# Side-chain preferences at the interface between a minibinder and VapC

## The target and its site

The target is the ribonuclease VapC from Thermococcus, and the binder is a 79-residue minibinder with three helices.

Target sequence: MFLDSNVFIEYLKGNPNASALLSRLADGEFRLFTNETVYNEVLFTYLRSNIGGYWTLKRSRDEVKRIARIFVHQVLPMLSSTNFLDTNHEIVLLSIKFTVEYGLLPSDALILATAKYYGLDGVVSLDSDLLTVAPREGLLAISKVEDLEV

Starting binder sequence: MSEEEEKEMKKEFKKLAKKWMKLAKKLKKEEEEGDDDDDEDDELVADLLEAAAKFIKKYPIHTQKLFMRLFFKLRKALN

Modelled complex:
Amino acid sequence: MFLDSNVFIEYLKGNPNASALLSRLADGEFRLFTNETVYNEVLFTYLRSNIGGYWTLKRSRDEVKRIARIFVHQVLPMLSSTNFLDTNHEIVLLSIKFTVEYGLLPSDALILATAKYYGLDGVVSLDSDLLTVAPREGLLAISKVEDLEV
Amino acid sequence: MSEEEEKEMKKEFKKLAKKWMKLAKKLKKEEEEGDDDDDEDDELVADLLEAAAKFIKKYPIHTQKLFMRLFFKLRKALN
């Protein structure tokens, strides 16, 4: 199962549905996957939430360093608990094909392409666009604990 | 993975997790006291991340539960 960055972000915000979903996935026999884009999006969102927008971040180097150290201890172990999948040129081209075909924005298209390329069972996401398209590519679309039943 | 390899992997991860926990507690204590001694902390974090990268390179599969357990331990200890 490929995990979208929004699942981790909502978990960190205290969303009870995301917390229940991650706990169920962690306790089960699910193989969980992420890539570099998930890491980068979670880190960037963490910085924005604790410091500010892009221009504030560029002016606040010491705060970026401080928050990044907290990220290493508060967030990184959770991401490191997933199996990392390398992105390659073929996946990138496949993701662009999905943007052309389905109108998926780049992050969602890359998730779909990665899951498809590596033959994963499905995607775990809170994004309605990705959840709608994934079944059309033969992938399970998981957004809540109930979707993991039988 | 053989039983011997799994035992060695778990031993190496225990060392990594202990280093991670120790650094996390050090940084939390410094935040509470307003300490800002950045150069030492930057070096310790870099050493930790290098050790984690070496572990992941050596054991790229079957580490999910180990890191998940570490995450929950860190979250409990720091929150």
């Amino acid at each position: 199962m490929f995990l979208d960055s929004n699942v981790f972000i909502e978990y960190l915000k205290g969303n009870p549905n995301a917390s229940a979903l991650l706990s169920r996935l962690a306790d089960g026999e699910f193989r969980l996957f992420t890539n570099e884009t998930v890491y980068n999006e979670v880190l960037f969102t963490y910085l924005r939430s604790n410091i500010g927008g892009y221009w504030t971040l560029k002016r606040s180097r010491d705060e970026v360093k401080r928050i990044a150290r907290i990220f290493v201890h508060q967030v990184l172990p959770m991401l490191s608990s997933t199996n990392f999948l390398d992105t390659n040129h073929e996946i990138v081209l496949l993701s662009i094909k999905f943007t052309v075909e389905y109108g998926l924005l780049p992050s969602d298209a890359l998730i779909l392409a990665t899951a498809k390329y590596y033959g994963l069972d499905g995607v775990v996401s809170l994004d309605s666009d990705l959840l709608t398209v994934a079944p059309r590519e033969g992938l399970l679309a998981i957004s809540k604990v109930e979707d993991l039943e039988v | 993975m053989s039983e011997e390899e799994e035992k060695e992997m778990k031993k190496e991860f225990k060392k990594l997790a202990k280093k991670w926990m120790k650094l996390a507690k050090k940084l939390k204590k410094e935040e509470e006291e307003g300490d800002d001694d950045d150069d030492e902390d930057d070096e310790l974090v870099a050493d930790l991340l290098e050790a984690a990268a070496k572990f992941i390179k050596k054991y790229p599969i079957h580490t999910q539960k180990l890191f998940m357990r570490l995450f929950f331990k860190l979250r409990k200890a720091l929150n």

The site on VapC is largely helical. A stretch from target Lys65 to Ser81 presents basic side chains at one end, followed by a mixture of nonpolar and polar groups. Target Tyr11, Leu12 and Ala26 add further helical surface, while Gly28 to Leu32 and Asn83 lie in loops.

Every structure described here, and every gain, loss or absence of change, is estimated by computation rather than measured. Each trial applies one or more mutations to the best design so far, called the parent sequence, and is compared with it. Mutations always refer to the binder.

## Helix 3 and the segments before it

The first trial, p.Ile61Gly, removes a branched side chain from the loop before helix 3. The starting design has no reliable placement on VapC, so the isoleucine's contacts are unknown. The variant scores about level with the parent sequence and is not kept. The glycine lies at the fringe of target Arg31 and Asn83, and such faint contact apparently adds little.

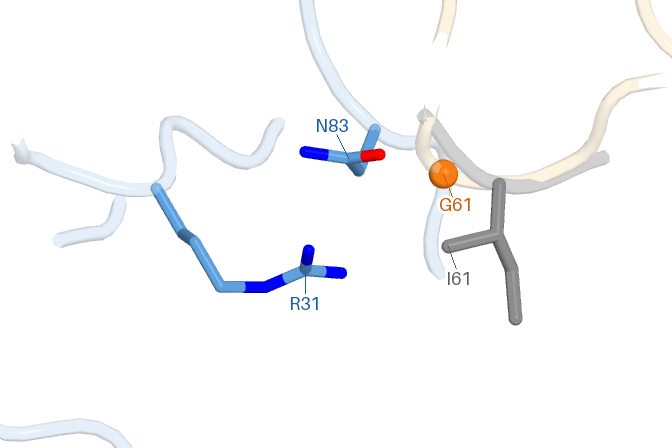
Close-up of p.Ile61Gly with target Arg31 and Asn83, with the old side chain in gray, the new one in orange and target residues in blue. In every panel, a dashed line is a polar contact in that particular model; the discussion ignores those that don't recur across predictions.

The pair p.Phe67Tyr/p.Met68Asn changes adjacent hydrophobic residues of helix 3, whose contacts are likewise undefined. It is predicted to impair binding and is discarded. The binder's placement remains uncertain, so contacts cannot explain the result. Both mutations add polarity, which may be unwelcome here, but their effects cannot be separated.

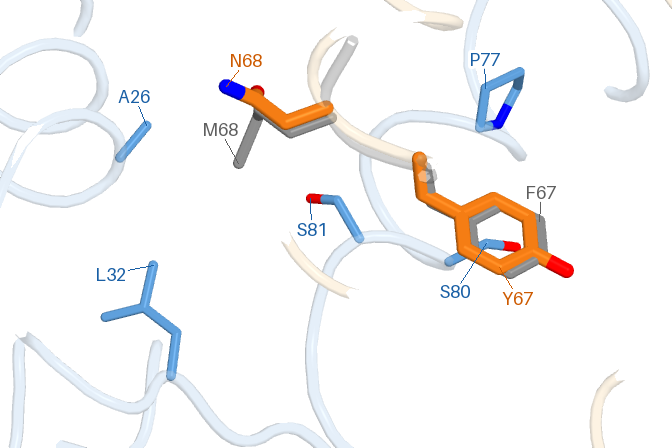
Close-up of p.Phe67Tyr/p.Met68Asn with target Ala26, Leu32, Pro77, Ser80 and Ser81.

Further along helix 3, p.Leu74Lys replaces a leucine of unknown contacts with a long, positively charged side chain. This design scores below the parent sequence. Again no dependable complex emerges, and a penalty for placing charge on a hydrophobic face is only a conjecture.

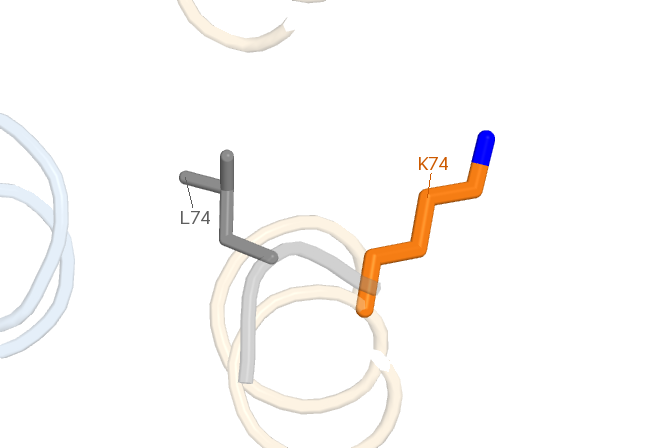
Close-up of p.Leu74Lys, with the old binder laid onto the new pose and no target residue near enough to draw.

In p.Glu43Lys/p.Arg69Gly, a charge is reversed in helix 2 and an arginine is removed from helix 3, neither having an established partner on VapC. Predicted binding worsens, and the starting design remains the parent sequence. The model offers no trustworthy contacts to interpret. Glycine tends to destabilize helices, but either mutation could be responsible.

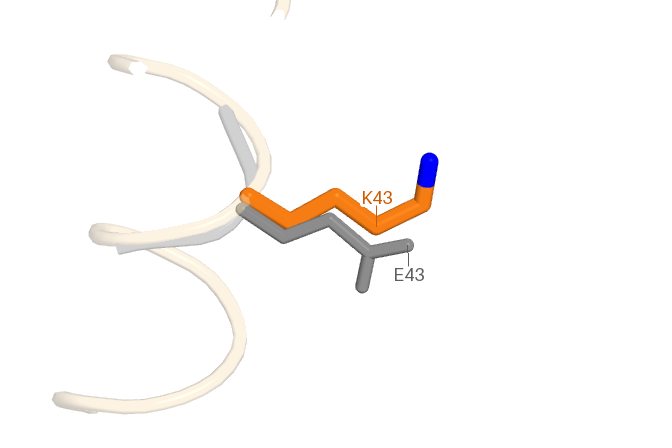
Close-up of p.Glu43Lys, with no target residue within drawing range.

## The central turns of helix 3

The mutation p.Phe71His exchanges a nonpolar ring, still without defined contacts, for a smaller ring that can form hydrogen bonds. The variant scores far above the parent sequence and takes its place. The binder now adopts a well-defined position, with its His71 hydrogen bonding to target Tyr11 and resting against target Tyr11, Pro77 and Met78. Histidine probably suits this patch because it combines a flat packing surface with polar atoms in a compact ring.

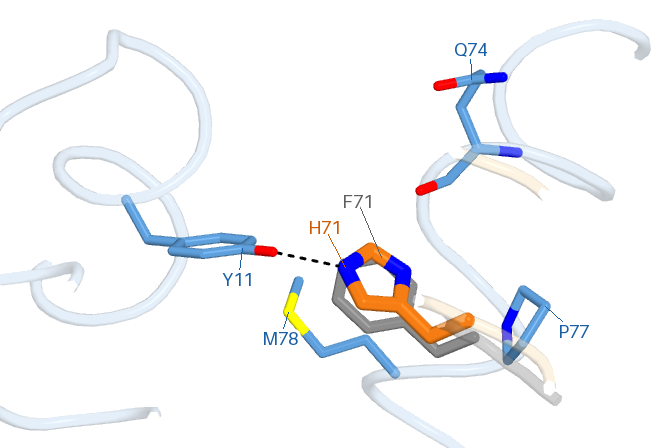
Close-up of p.Phe71His with target Tyr11, Gln74, Pro77 and Met78.

One turn away, binder Phe67 lies against target Ser80 and Ser81, and p.Phe67Glu replaces its ring with a carboxylate. This is predicted to impair binding severely, so phenylalanine stays. The variant can no longer be placed reliably on VapC. Although serines are polar, this surface seems to favor a broad nonpolar cover, perhaps because burying a charge against it is costly.

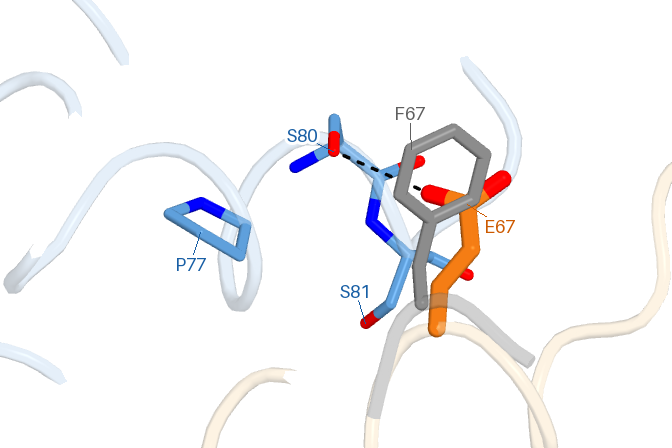
Close-up of p.Phe67Glu with target Pro77, Ser80 and Ser81.

On the other side of the histidine, p.Arg75Tyr alters an arginine that both hydrogen bonds to target Tyr11 and leans against it. The design scores far below the parent sequence and is dropped. Here too the complex becomes uncertain. A rigid phenol ring may be unable to reproduce the way a long, flexible side chain fits beside the target tyrosine.

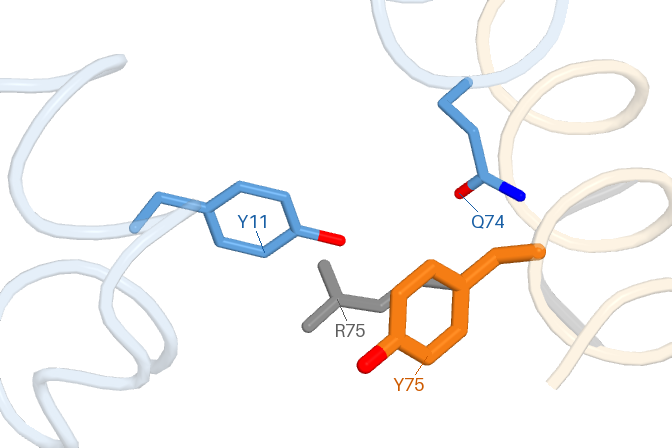
Close-up of p.Arg75Tyr with target Tyr11 and Gln74.

## Along the target helix from Lys65 to Met78

Binder Asp36 sits in the loop between helices 1 and 2 and has no persistent contact with VapC; p.Asp36Ile makes it hydrophobic. The mutation is predicted to improve binding and joins p.Phe71His in the parent sequence. The isoleucine only grazes target Arg69, but binder Leu23 now meets target Val72, and binder Asp41 settles against target Arg69. The benefit may therefore be indirect, with the altered loop helping to seat the two helices it connects.

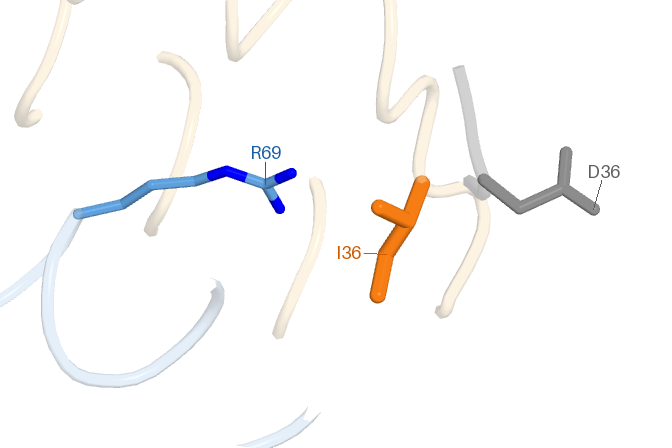
Close-up of p.Asp36Ile with target Arg69.

The trial p.Leu74Ile moves the branch point of a helix 3 side chain that rests on target Pro77. Predicted binding is essentially unchanged, and leucine is retained. Isoleucine makes only glancing contact with target His73 and Pro77, and the salt bridge from binder Asp41 to target Arg69 disappears. These losses have no evident cost, which suggests some latitude in the shape of an aliphatic residue here.

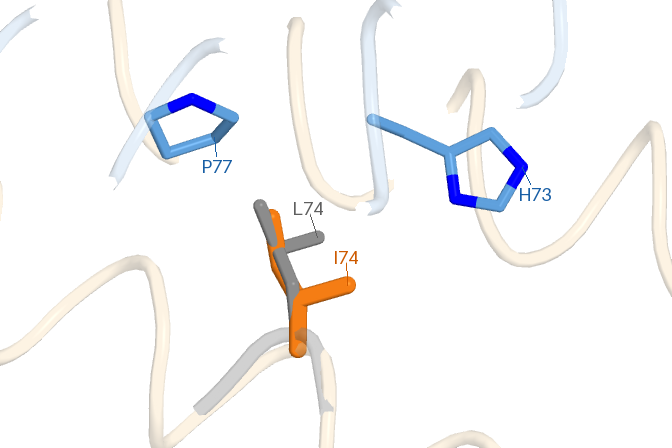
Close-up of p.Leu74Ile with target His73 and Pro77.

Next, p.His71Tyr lengthens the ring that sits against target Tyr11, Pro77 and Met78. In the current parent sequence, the histidine hydrogen bonds to target Tyr11 and also to the backbone of target Gln74. The variant scores far below the parent sequence, and histidine stays. Tyrosine keeps the same packing partners and the bond to target Tyr11, but lacks the backbone bond. Binder Arg75 also loses its packing against target Tyr11, while binder Leu27 gains contact with target His73. Since phenylalanine and tyrosine both fare much worse than histidine, the position probably needs the small ring and its particular hydrogen-bond geometry.

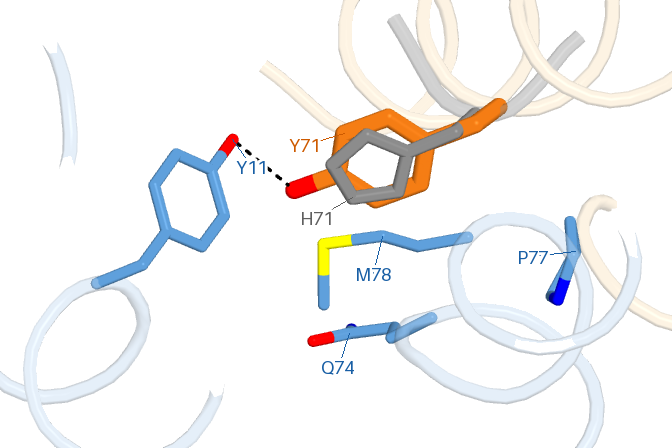
Close-up of p.His71Tyr with target Tyr11, Gln74, Pro77 and Met78.

## The two ends of the interface

The pair p.Asp42Arg/p.Lys65Trp changes two separate regions. Binder Asp42, in helix 2, forms salt bridges with target Lys65 and Arg69, while binder Lys65, in helix 3, skims target Ala26, Asp27, Gly28 and Glu29. A large loss of predicted binding follows, and neither mutation is kept. The new arginine forms neither salt bridge and only brushes target Arg69, and the tryptophan has marginal contact with target Ala26 and Asp27. Positive charge facing a basic patch is a plausible cause, although the bulky tryptophan may also contribute.

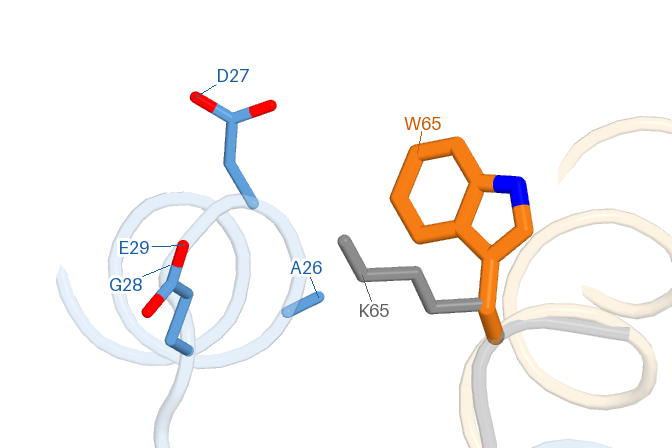
Close-up of p.Lys65Trp with target Ala26, Asp27, Gly28 and Glu29.

Early in helix 3, p.Gln64Arg replaces a glutamine that hydrogen bonds to target Asn83 and to the backbone of target Phe30 and Leu32, while lying against target Leu32 and Ser81. The design scores below the parent sequence and is set aside. Arginine preserves the packing but bonds instead to the backbone of target Leu25, Ala26 and Gly28, and binder Phe67 gains contact with target Pro77. The shorter amide, which can both donate and accept hydrogen bonds, appears to match these target loops better.

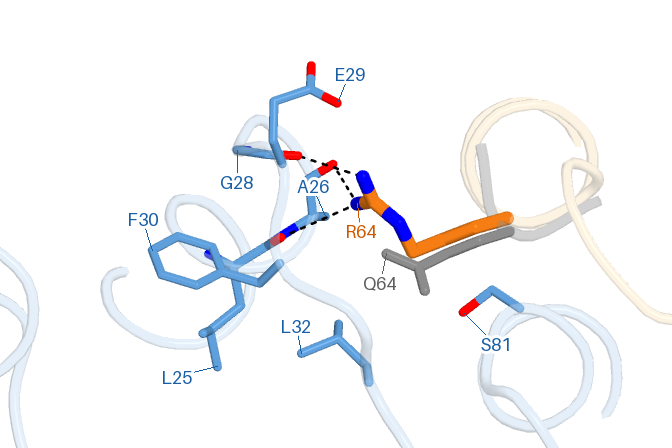
Close-up of p.Gln64Arg with target Leu25, Ala26, Gly28, Glu29, Phe30, Leu32 and Ser81.

In p.Ile61Gly/p.Leu78Val, side chains shrink at either end of helix 3. The loop isoleucine scarcely reaches target Asn83, whereas the leucine sits against target His73 and Gln74. Together the mutations are predicted to improve binding, and both enter the parent sequence. Valine keeps the leucine's partners, and glycine lightly touches target Arg31 and Asn83, so the contacts do not readily explain the gain. The glycine mutation was neutral alone, but in a design without a settled position on VapC, so neither mutation can take sole credit.

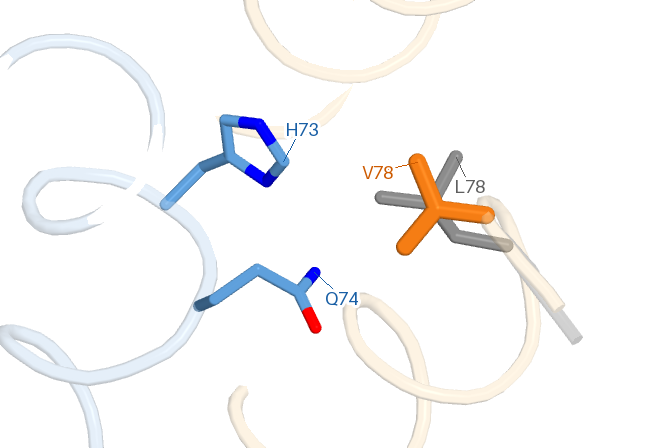
Close-up of p.Leu78Val with target His73 and Gln74.

## Helix 2 and the contact with target Tyr11

The mutation p.Asp41Asn neutralizes a helix 2 aspartate that lies against target Arg69 and forms a salt bridge with it. The variant scores on a par with the parent sequence and is not adopted. Asparagine maintains the packing without the salt bridge. That bridge seems dispensable, possibly because neighboring binder aspartates engage the same arginine.

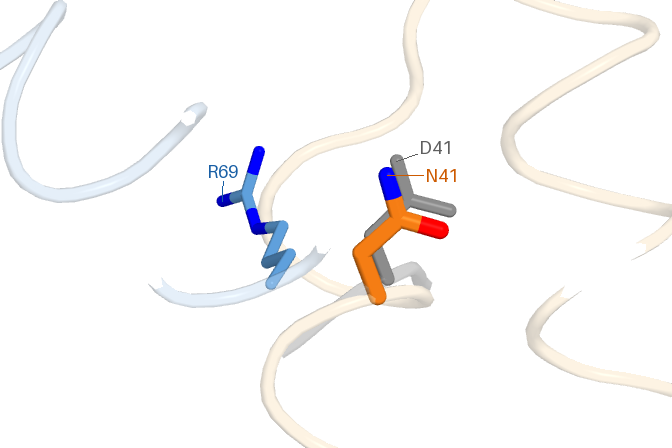
Close-up of p.Asp41Asn with target Arg69.

Also in helix 2, p.Leu48Val shortens a side chain that just reaches target Val72. No appreciable change in binding is predicted, and leucine remains. Valine makes the same faint contact, while binder Val45 comes to rest on target Arg69. The position is probably peripheral enough to accept either aliphatic residue.

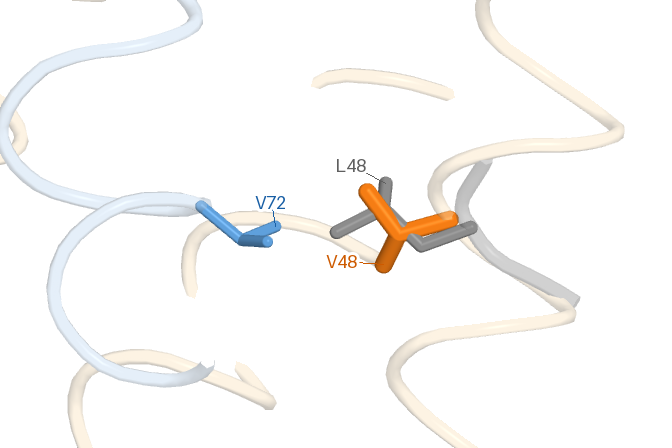
Close-up of p.Leu48Val with target Val72.

In helix 3, p.Arg75Lys substitutes another basic residue for the arginine that packs and hydrogen bonds with target Tyr11. This design scores about the same as the parent sequence, which is retained. Lysine makes only slight contact with target Tyr11 and Gln74. Set beside the tyrosine variant, this suggests that flexibility or positive charge matters more here than the arginine's hydrogen bond.

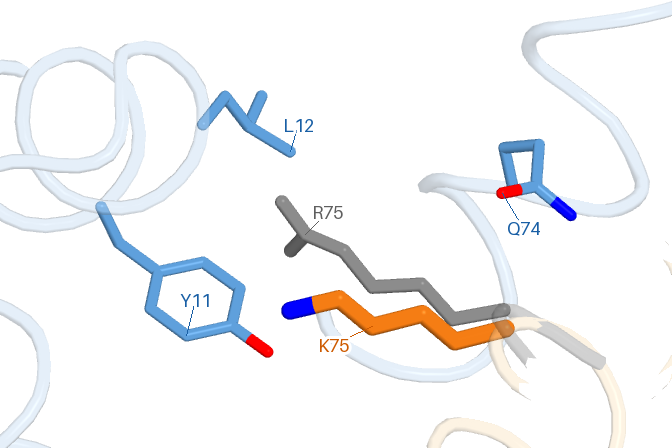
Close-up of p.Arg75Lys with target Tyr11, Leu12 and Gln74.

The trial p.Asp39Glu lengthens an acidic residue of helix 2 that has no lasting partner on VapC. Its predicted effect is neutral, and it is not carried forward. Glutamate also finds no stable contact, which likely explains the indifference.

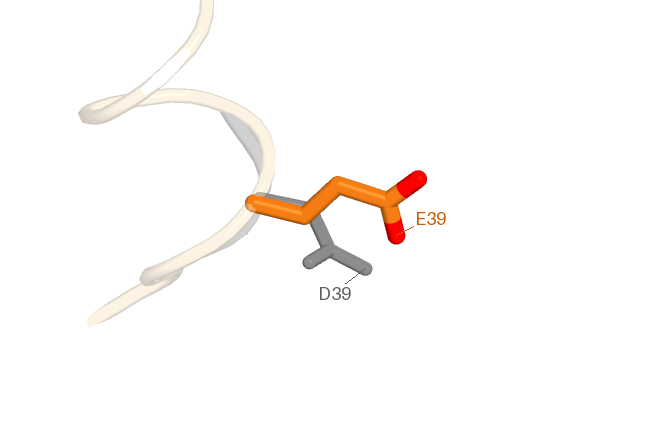
Close-up of p.Asp39Glu, with no target residue close enough to appear.

## The interface as a whole

The best design overall carries p.Asp36Ile/p.Ile61Gly/p.Phe71His/p.Leu78Val. It scores far above the starting design, and its interface is predicted with confidence.

Final binder sequence: MSEEEEKEMKKEFKKLAKKWMKLAKKLKKEEEEGDIDDDEDDELVADLLEAAAKFIKKYPGHTQKLFMRLHFKLRKAVN

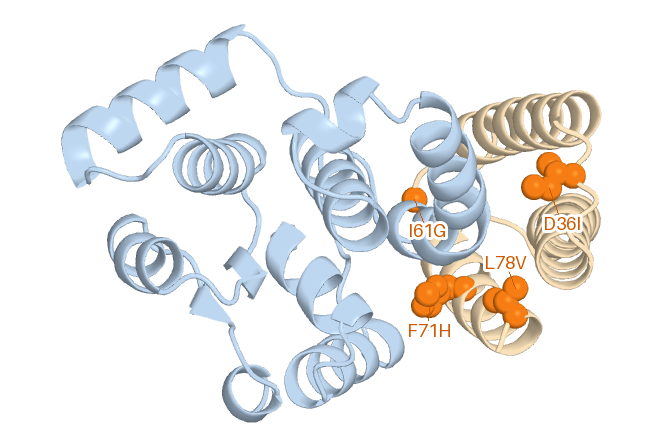
The whole final complex, with the target in pale blue, the binder in pale orange and side chains that differ from the start as orange spheres.

The predictions favor a binder that lays helix 3 across VapC with a compact polar ring at its center. Binder His71 fills that role, bonding to target Tyr11 and the Gln74 backbone while covering target Pro77 and Met78. At binder position 64 they favor glutamine, which bonds to the target loops, and at 75 a flexible basic residue, either arginine or lysine.

Nonpolar side chains surround these anchors in the model. Binder Phe67 covers target Ser80 and Ser81, binder Met68 meets target Ala26 and Ser81, binder Leu70 and Leu74 rest on target Pro77, and binder Val78 meets target His73 and Gln74. Binder Trp20, Leu23, Ala24 and Leu27 extend the packing from helix 1, although no trial tests them. Binder Asp38, Asp41 and Asp42 complement the basic patch of target Lys65 and Arg69, with the charge at binder position 41 apparently optional. In the adjoining binder loop, isoleucine is favored over aspartate at 36.

The predictions disfavor six-membered aromatic rings at binder position 71, tyrosine at 75, glutamate at 67, arginine at 64 and, in the starting design at least, lysine at 74. Positive charge at binder position 42 is also suspect, though it is tested only alongside another mutation.